Interviewer: The target is a Gcp-like domain-containing protein from the Parcubacteria group.

Target sequence: MFLYLDTTSGNEINLFLYDQVGRQVDSRTQAIDRDESEKLLVMIKNFLPQAKNIQGIVVVKGPRGRFSAIRSGVVAANLLAFAWDVPVVGIESGENVKSALKHLGEIKNFGEAVLPIYEKGPNIGE

Starting minibinder: MKEHLKFVAEEILSNPSIKRGVKLFVDSLDKEEKKELRKIFKKVVKENSELSEYGKKLAKAFKEVL

The predicted pose of the binder on its target:
Amino acid sequence: MFLYLDTTSGNEINLFLYDQVGRQVDSRTQAIDRDESEKLLVMIKNFLPQAKNIQGIVVVKGPRGRFSAIRSGVVAANLLAFAWDVPVVGIESGENVKSALKHLGEIKNFGEAVLPIYEKGPNIGE
Amino acid sequence: MKEHLKFVAEEILSNPSIKRGVKLFVDSLDKEEKKELRKIFKKVVKENSELSEYGKKLAKAFKEVL
């Protein structure tokens, strides 16, 4: 299964599980108030007992969203990819998740990190 | 390599909320998972010791969450 993380929607964390053919098999949403960094890992832990066979991670890396929210999601995705020894890919806001899931199945070099991307204006995401 | 850990380490050192979140995650791992993570952290720190300032940052970050 593939884990999808989106912390960039403002007031909530969204988690999804996809199967090997790209069908969504589970989802969880939790409201947050600028406390996503502290809540995200507990939420994933509670979600993970149902999805212990994670083979890859997709994370929304920006550019839309609060700077701290983007960073929190990307940090969690990179840490989990490392801890589980699975590939991770980033998608931009509004990109098709199915193309990212296909890319995950084709990755042979697990050494690449996902890095956040930001809009260039200082009045965005903060 | 371990670009994942480089980014994570920089965030642990610069962001108290992220550091707390990572520590909670590490504390939630079972004994085998935690043991494997410690091995990998030690390897990454050793492999970056030639850049002593960077290697010190990695070691500090991992010590604060393990």
């Amino acid at each position: 299964m593939f884990l999808y993380l989106d912390t960039t929607s403002g007031n909530e964390i969204n988690l999804f599980l996809y199967d090997q053919v790209g069908r969504q098999v589970d989802s969880r949403t939790q409201a947050i108030d600028r406390d996503e960094s502290e809540k995200l890992l507990v939420m994933i832990k509670n979600f993970l007992p149902q999805a212990k066979n994670i083979q890859g991670i997709v994370v929304v890396k920006g550019p839309r969203g609060r700077f701290s929210a983007i960073r929190s999601g990307v940090v969690a995705a990179n840490l989990l990819a490392f801890a589980w020894d699975v590939p991770v890919v980033g998608i931009e806001s509004g990109e098709n998740v199915k193309s990212a899931l296909k890319h995950l199945g084709e990755i042979k070099n697990f050494g690449e990190a996902v890095l956040p991307i930001y809009e260039k204006g200082p009045n965005i995401g903060e | 390599m371990k670009e994942h850990l480089k980014f994570v380490a920089e965030e642990i050192l610069s962001n108290p909320s992220i550091k707390r979140g990572v520590k909670l995650f590490v504390d939630s791992l079972d004994k085998e998972e935690k043991k494997e993570l410690r091995k990998i952290f030690k390897k990454v720190v050793k492999e970056n010791s030639e850049l002593s300032e960077y290697g010190k940052k990695l070691a500090k970050a991992f010590k604060e969450v393990l």

Designer: Every structure and every effect on binding here is a computational prediction, not a measurement.

Interviewer: The first variant changes the binder's helix 2: serine 17 to alanine and phenylalanine 25 to tryptophan. Ser17 grazes the target, while Phe25 rests against its Leu41, Leu79 and Leu80.

Designer: The pair is predicted to stabilize the complex greatly and becomes the best design so far. Trp25 keeps those contacts and adds target Lys45. Its larger ring probably fills the hydrophobic patch better, though Ala17 may contribute by favoring a helix.

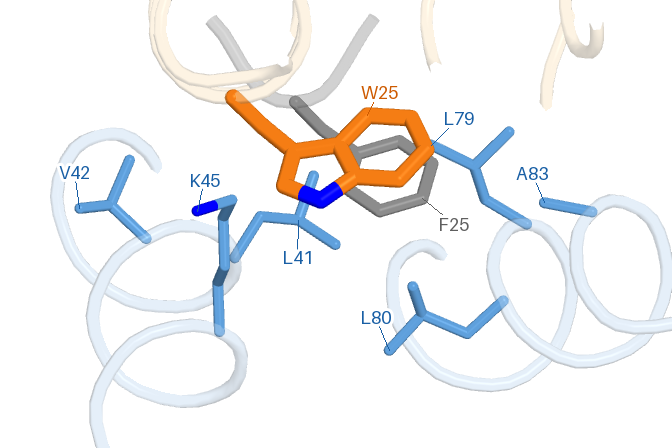
Phenylalanine 25 to tryptophan near target Leu41, Leu79 and Leu80, with the old side chain gray, the new orange and the target blue. These views use one predicted model apiece and draw its polar contacts as dashes; the text counts only contacts that most of the models share.

Interviewer: What about phenylalanine 7 to tyrosine in helix 1, with isoleucine 40 to lysine in helix 3? Phe7 touches target Val74, Val75, Leu115 and Pro116; Ile40 touches Phe82.

Designer: They are predicted to be helpful, and both stay. Tyr7 keeps the same partners. Lys40 hydrogen-bonds to target Phe82's backbone and forms a salt bridge with Asp85, which may explain the gain.

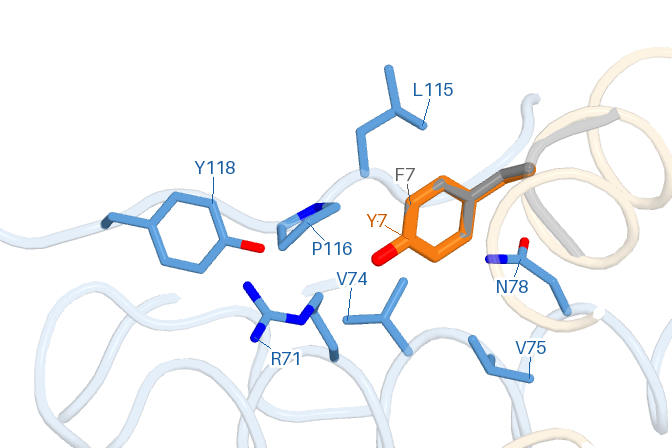
Phenylalanine 7 to tyrosine near target Val74, Val75, Leu115 and Pro116.

Interviewer: And tyrosine 7 to phenylalanine, with leucine 24 to methionine? Tyr7 covers those four residues; Leu24, in helix 2, skims target Glu38 and Val42.

Designer: These are predicted to be harmless but no better, so neither is kept. Contacts are unchanged, suggesting the hydroxyl matters little.

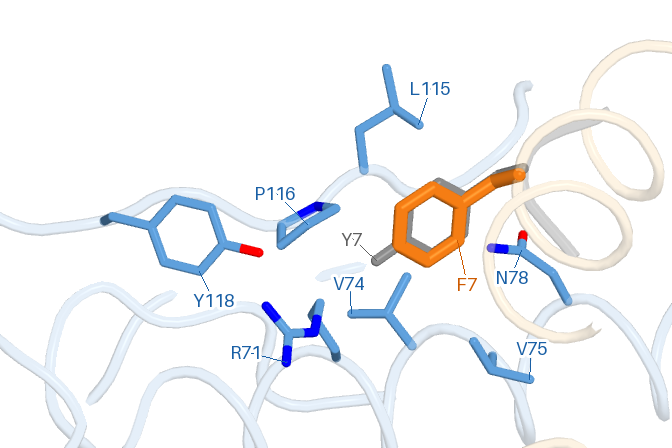
Tyrosine 7 to phenylalanine near target Val74, Val75, Leu115 and Pro116.

Interviewer: Next come lysine 2 to asparagine and serine 28 to leucine. Lys2 has no lasting target contact; Ser28, in helix 2, meets target Lys45.

Designer: This variant is predicted to be helpful and becomes the best design so far. Leu28 adds target Val42, plausibly extending the hydrophobic contact, and binder Glu33 pairs with Lys45. Asn2 makes no steady contact, but its share is unresolved.

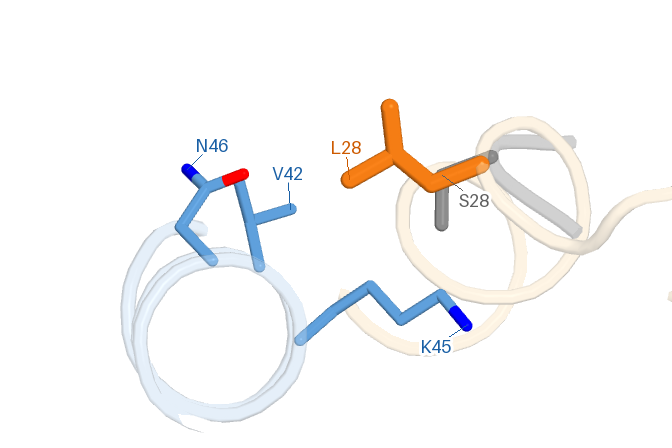
Serine 28 to leucine near target Val42 and Lys45.

Interviewer: Consider arginine 20 to lysine and lysine 40 to tyrosine. Arg20, in helix 2, forms a salt bridge with target Glu38, as Lys40 does with Asp85.

Designer: The prediction is strong destabilization, so both are dropped. Lys20 still touches Glu38 and Tyr40 hydrogen-bonds to Asp85, but both salt bridges vanish, along with position 40's bonds to the target backbone. Either replacement could be responsible.

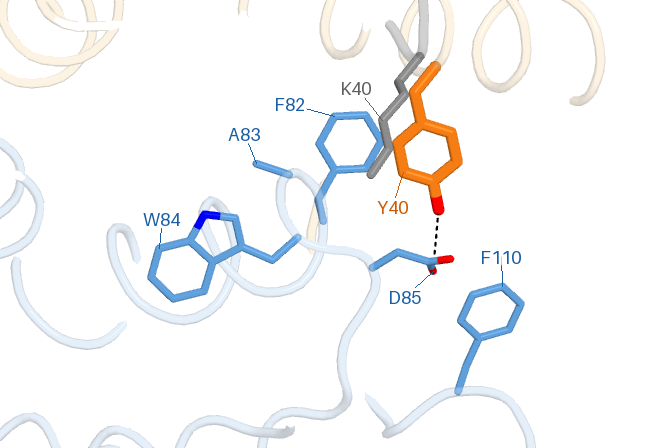
Lysine 40 to tyrosine near target Phe82, Ala83 and Asp85.

Interviewer: How about valine 22 to aspartate with leucine 24 to methionine, both in helix 2? Val22 sits against target Leu41 and Leu79; Leu24 is peripheral.

Designer: They are predicted to be very harmful and are discarded. No reliable binding arrangement emerges. Since Met24 is tolerated in the earlier variant, the likely cause is burying aspartate's charge between leucines.

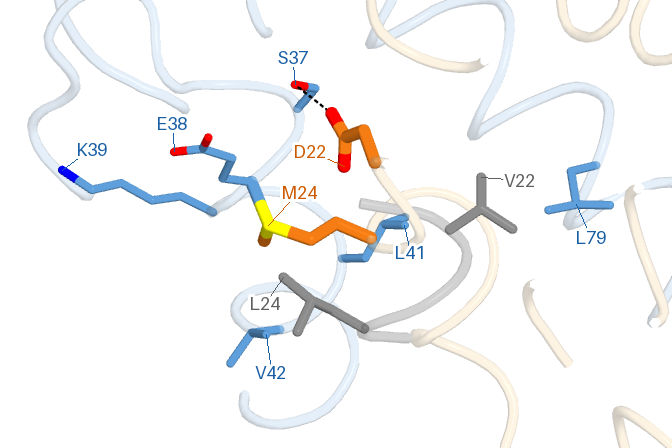
Valine 22 to aspartate and leucine 24 to methionine near target Glu38, Leu41, Val42 and Leu79.

Interviewer: In helix 1, take histidine 4 to glutamine and leucine 5 to isoleucine. His4 touches target Asn78, Glu112 and Ala113; Leu5 touches Phe82.

Designer: Predicted stability hardly moves, so neither is adopted. Gln4 adds hydrogen bonds to the target backbone at Gly111 and Glu112, and Ile5 retains Phe82. Losses elsewhere, including binder Met1's contact with target Phe110, may offset the additions.

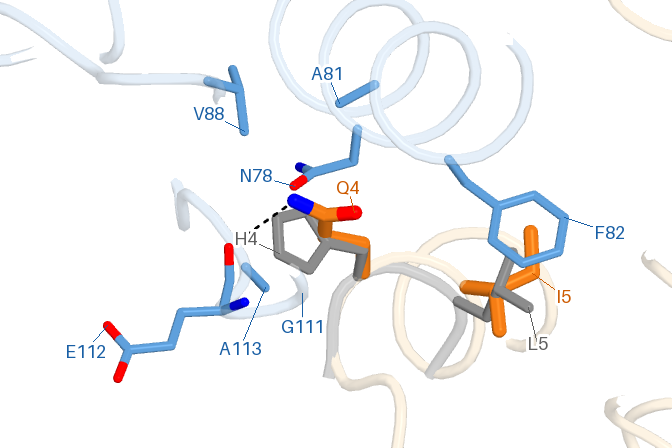
Histidine 4 to glutamine and leucine 5 to isoleucine near target Asn78, Phe82 and Glu112.

Interviewer: What of tryptophan 25 to tyrosine and leucine 28 to serine? Trp25 now covers target Leu41, Leu79, Leu80 and Ala83; Leu28 covers Val42 and Lys45.

Designer: The pair is predicted to destabilize the complex and is left behind. Tyr25 gains Lys45 but loses Leu79 and Ala83, while Ser28 loses Val42. Smaller, more polar side chains probably cover this surface less well.

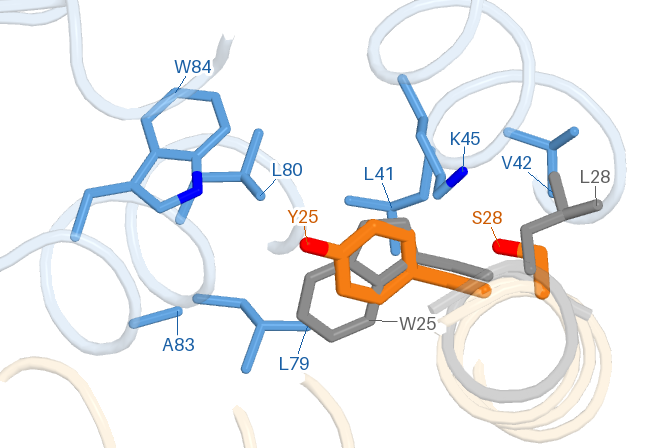
Tryptophan 25 to tyrosine and leucine 28 to serine near target Leu41, Val42, Lys45 and Leu79.

Interviewer: Then valine 8 to phenylalanine and glycine 21 to arginine? Val8, in helix 1, nestles against target Val75, Asn78 and Leu79. Gly21, in helix 2, brushes Ser37, Glu38 and Leu41.

Designer: Severe harm is predicted, with no dependable placement of the binder, so neither stays. Both add bulk close to the target, and either might crowd it.

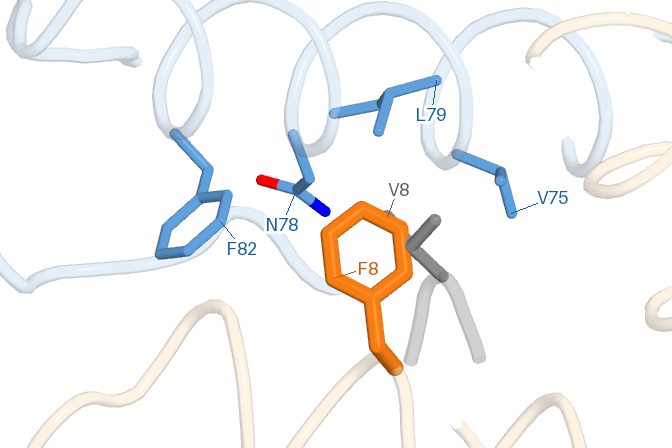
Valine 8 to phenylalanine near target Val75, Asn78 and Leu79.

Interviewer: Suppose we take glutamate 11 to tyrosine and glycine 21 to alanine. Glu11, in helix 1, contacts target Val75; Gly21 only brushes the surface.

Designer: This is predicted to destabilize the complex sharply and is set aside. Tyr11 touches target Arg71 and Val75, and Ala21 meets Glu38. Losing a negative charge near Arg71 may hurt, or even a methyl at 21 may be too much.

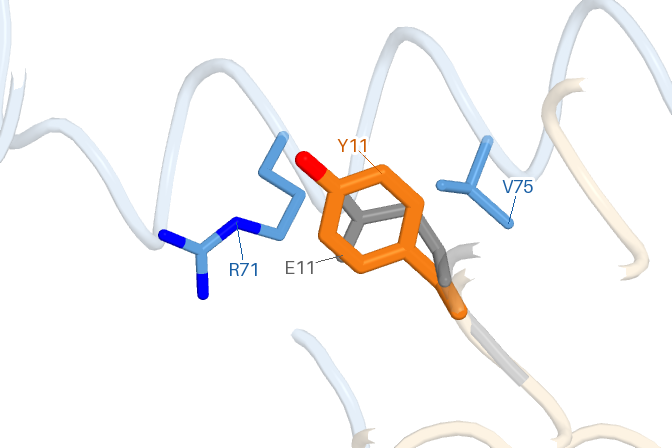
Glutamate 11 to tyrosine near target Arg71 and Val75.

Interviewer: And valine 8 to isoleucine with alanine 17 to glycine? Val8 touches target Val75, Asn78 and Leu79; Ala17 lightly meets Ser37 and Glu38.

Designer: These are predicted to be harmful and are not kept. Ile8 loses Val75, hinting at a poorer fit, while glycine may loosen helix 2.

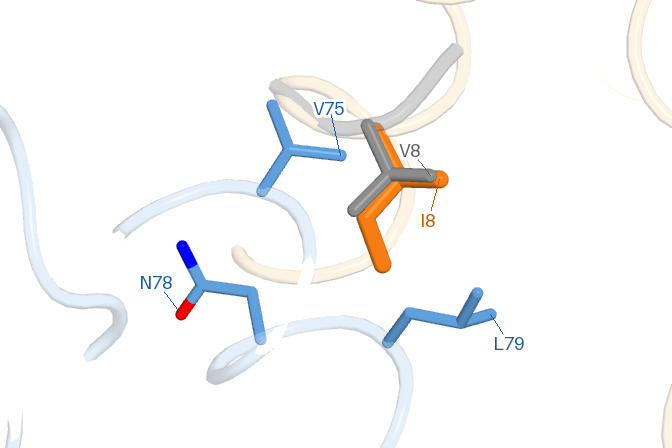
Valine 8 to isoleucine near target Val75, Asn78 and Leu79.

Interviewer: Now leucine 5 to isoleucine and lysine 35 to glutamate. Leu5 leans on target Phe82; Lys35, in helix 3, has no steady target partner.

Designer: Together they are predicted to stabilize the complex, giving a new best design so far. Their own contacts are unchanged, so the cause is unclear. Elsewhere, binder Glu11 forms a salt bridge with target Arg71, and binder Phe41 meets Phe82.

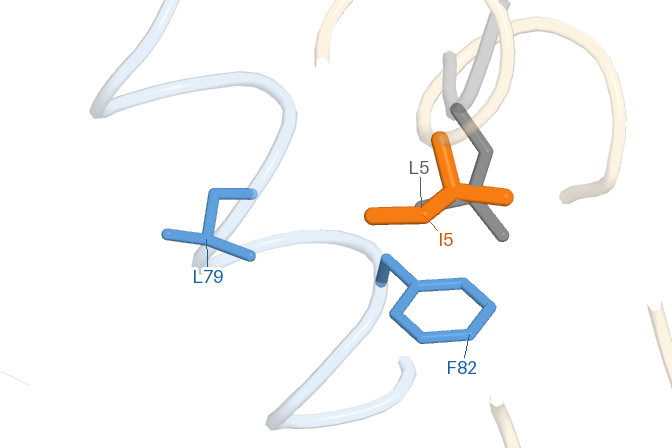
Leucine 5 to isoleucine near target Leu79 and Phe82.

Interviewer: What about histidine 4 to glutamine with tyrosine 54 to glutamate? His4 now also hydrogen-bonds to target Glu112's backbone; Tyr54, in helix 4, has no lasting target contact.

Designer: The variant is predicted to be harmless, without benefit, and is not adopted. Gln4 adds bonds to the backbone of target Phe110 and Gly111, but binder Met1 loses Ala81, Phe82 and Phe110, possibly an even trade.

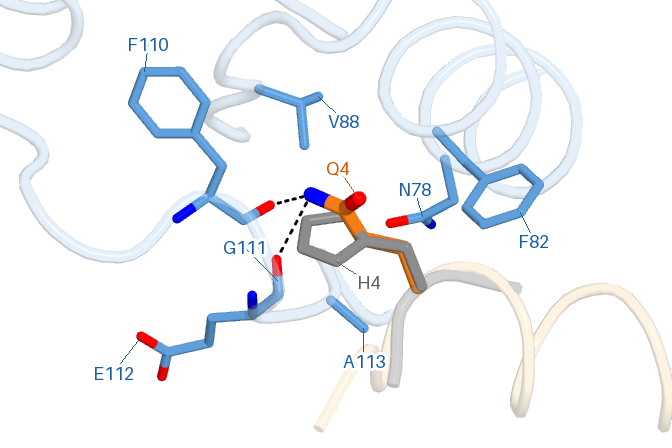
Histidine 4 to glutamine near target Phe110, Gly111 and Glu112.

Interviewer: How do glutamate 3 to lysine and glutamate 50 to alanine fare? Glu3, in helix 1, grazes target Ala113; Glu50, in a loop, has no steady target contact.

Designer: They are predicted to be harmful, so both go. Lys3 gains a salt bridge with target Glu112 and a backbone bond with Gly111, yet binder Met1 again loses its contacts. The contacts alone don't explain the decline.

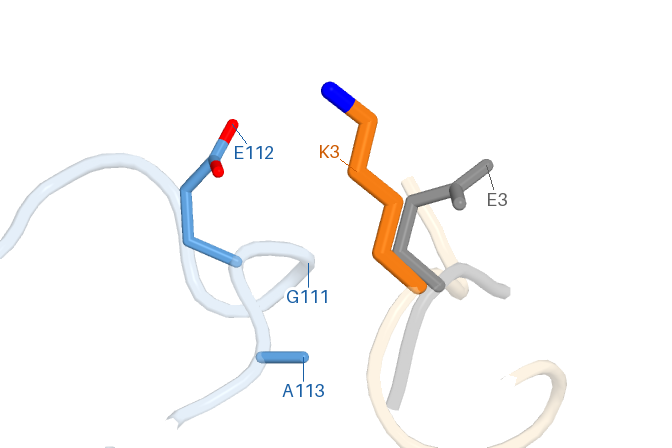
Glutamate 3 to lysine near target Gly111, Glu112 and Ala113.

Interviewer: Take tyrosine 7 to histidine and glutamate 33 to phenylalanine. Tyr7 covers target Val74, Val75, Leu115 and Pro116; Glu33, in helix 3, pairs with Lys45.

Designer: A large destabilization is predicted, and neither is retained. His7 loses Val74 and Pro116, while Phe33 trades the salt bridge for contacts with target Lys52 and Ala83. Both losses could matter.

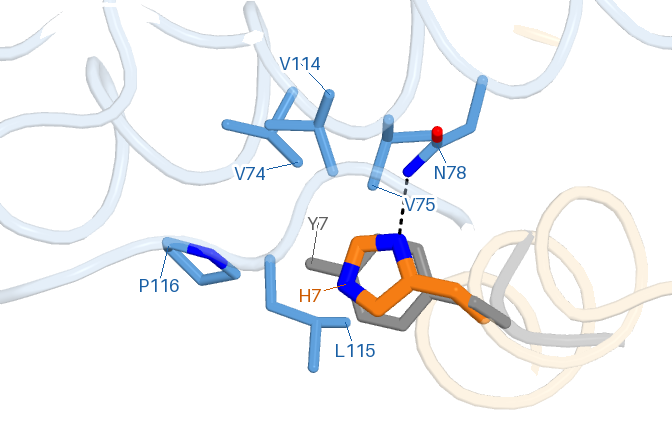
Tyrosine 7 to histidine near target Val74, Val75, Leu115 and Pro116.

Interviewer: And glutamate 11 to glycine with tryptophan 25 to methionine? Glu11 pairs with target Arg71 and touches Val75; Trp25 spans Leu41, Leu79, Leu80 and Ala83.

Designer: These are predicted to be very harmful and are dropped. Gly11 scarcely reaches Arg71, and Met25 keeps only Leu41, so losing both the charge pair and the broad ring probably contributes.

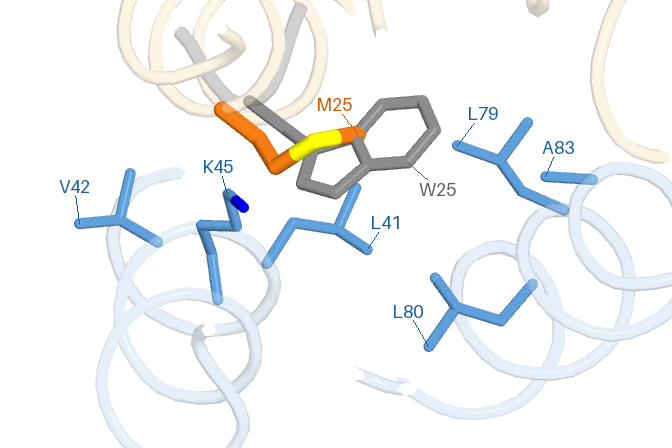
Tryptophan 25 to methionine near target Leu41, Leu79, Leu80 and Ala83.

Interviewer: Which design is best overall?

Designer: The one carrying Asn2, Ile5, Tyr7, Ala17, Trp25, Leu28, Glu35 and Lys40, predicted to be far better than the start.

Final sequence: MNEHIKYVAEEILSNPAIKRGVKLWVDLLDKEEKEELRKKFKKVVKENSELSEYGKKLAKAFKEVL

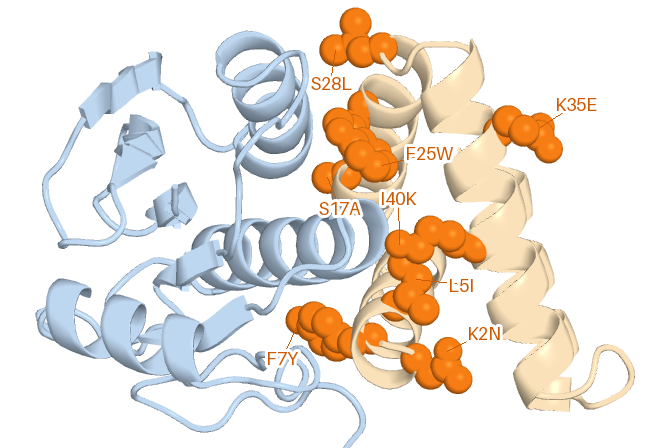
The final complex, with the target pale blue, the binder pale orange and side chains differing from the start as orange spheres.

Interviewer: What does this target want from a binder?

Designer: The predictions favor a hydrophobic core: tryptophan at binder position 25 over target Leu41, Leu79 and Leu80, leucine at 28 against Val42, and phenylalanine or tyrosine at 7 over Val74 and Pro116. Valines suit 8 and 22, beside target Leu79, while binder Ile5, Leu37 and Phe41 surround target Phe82.

Around that core, they favor complementary charges: binder Glu11 for target Arg71, Glu33 for Lys45, and Lys40 for Asp85. They disfavor charge at 22, added bulk at 8 or 21, and smaller side chains at 7 or 25. Extra bonds to the target's Phe110 to Glu112 loop bring no predicted gain. Because replacements come in pairs, each individual preference remains an inference.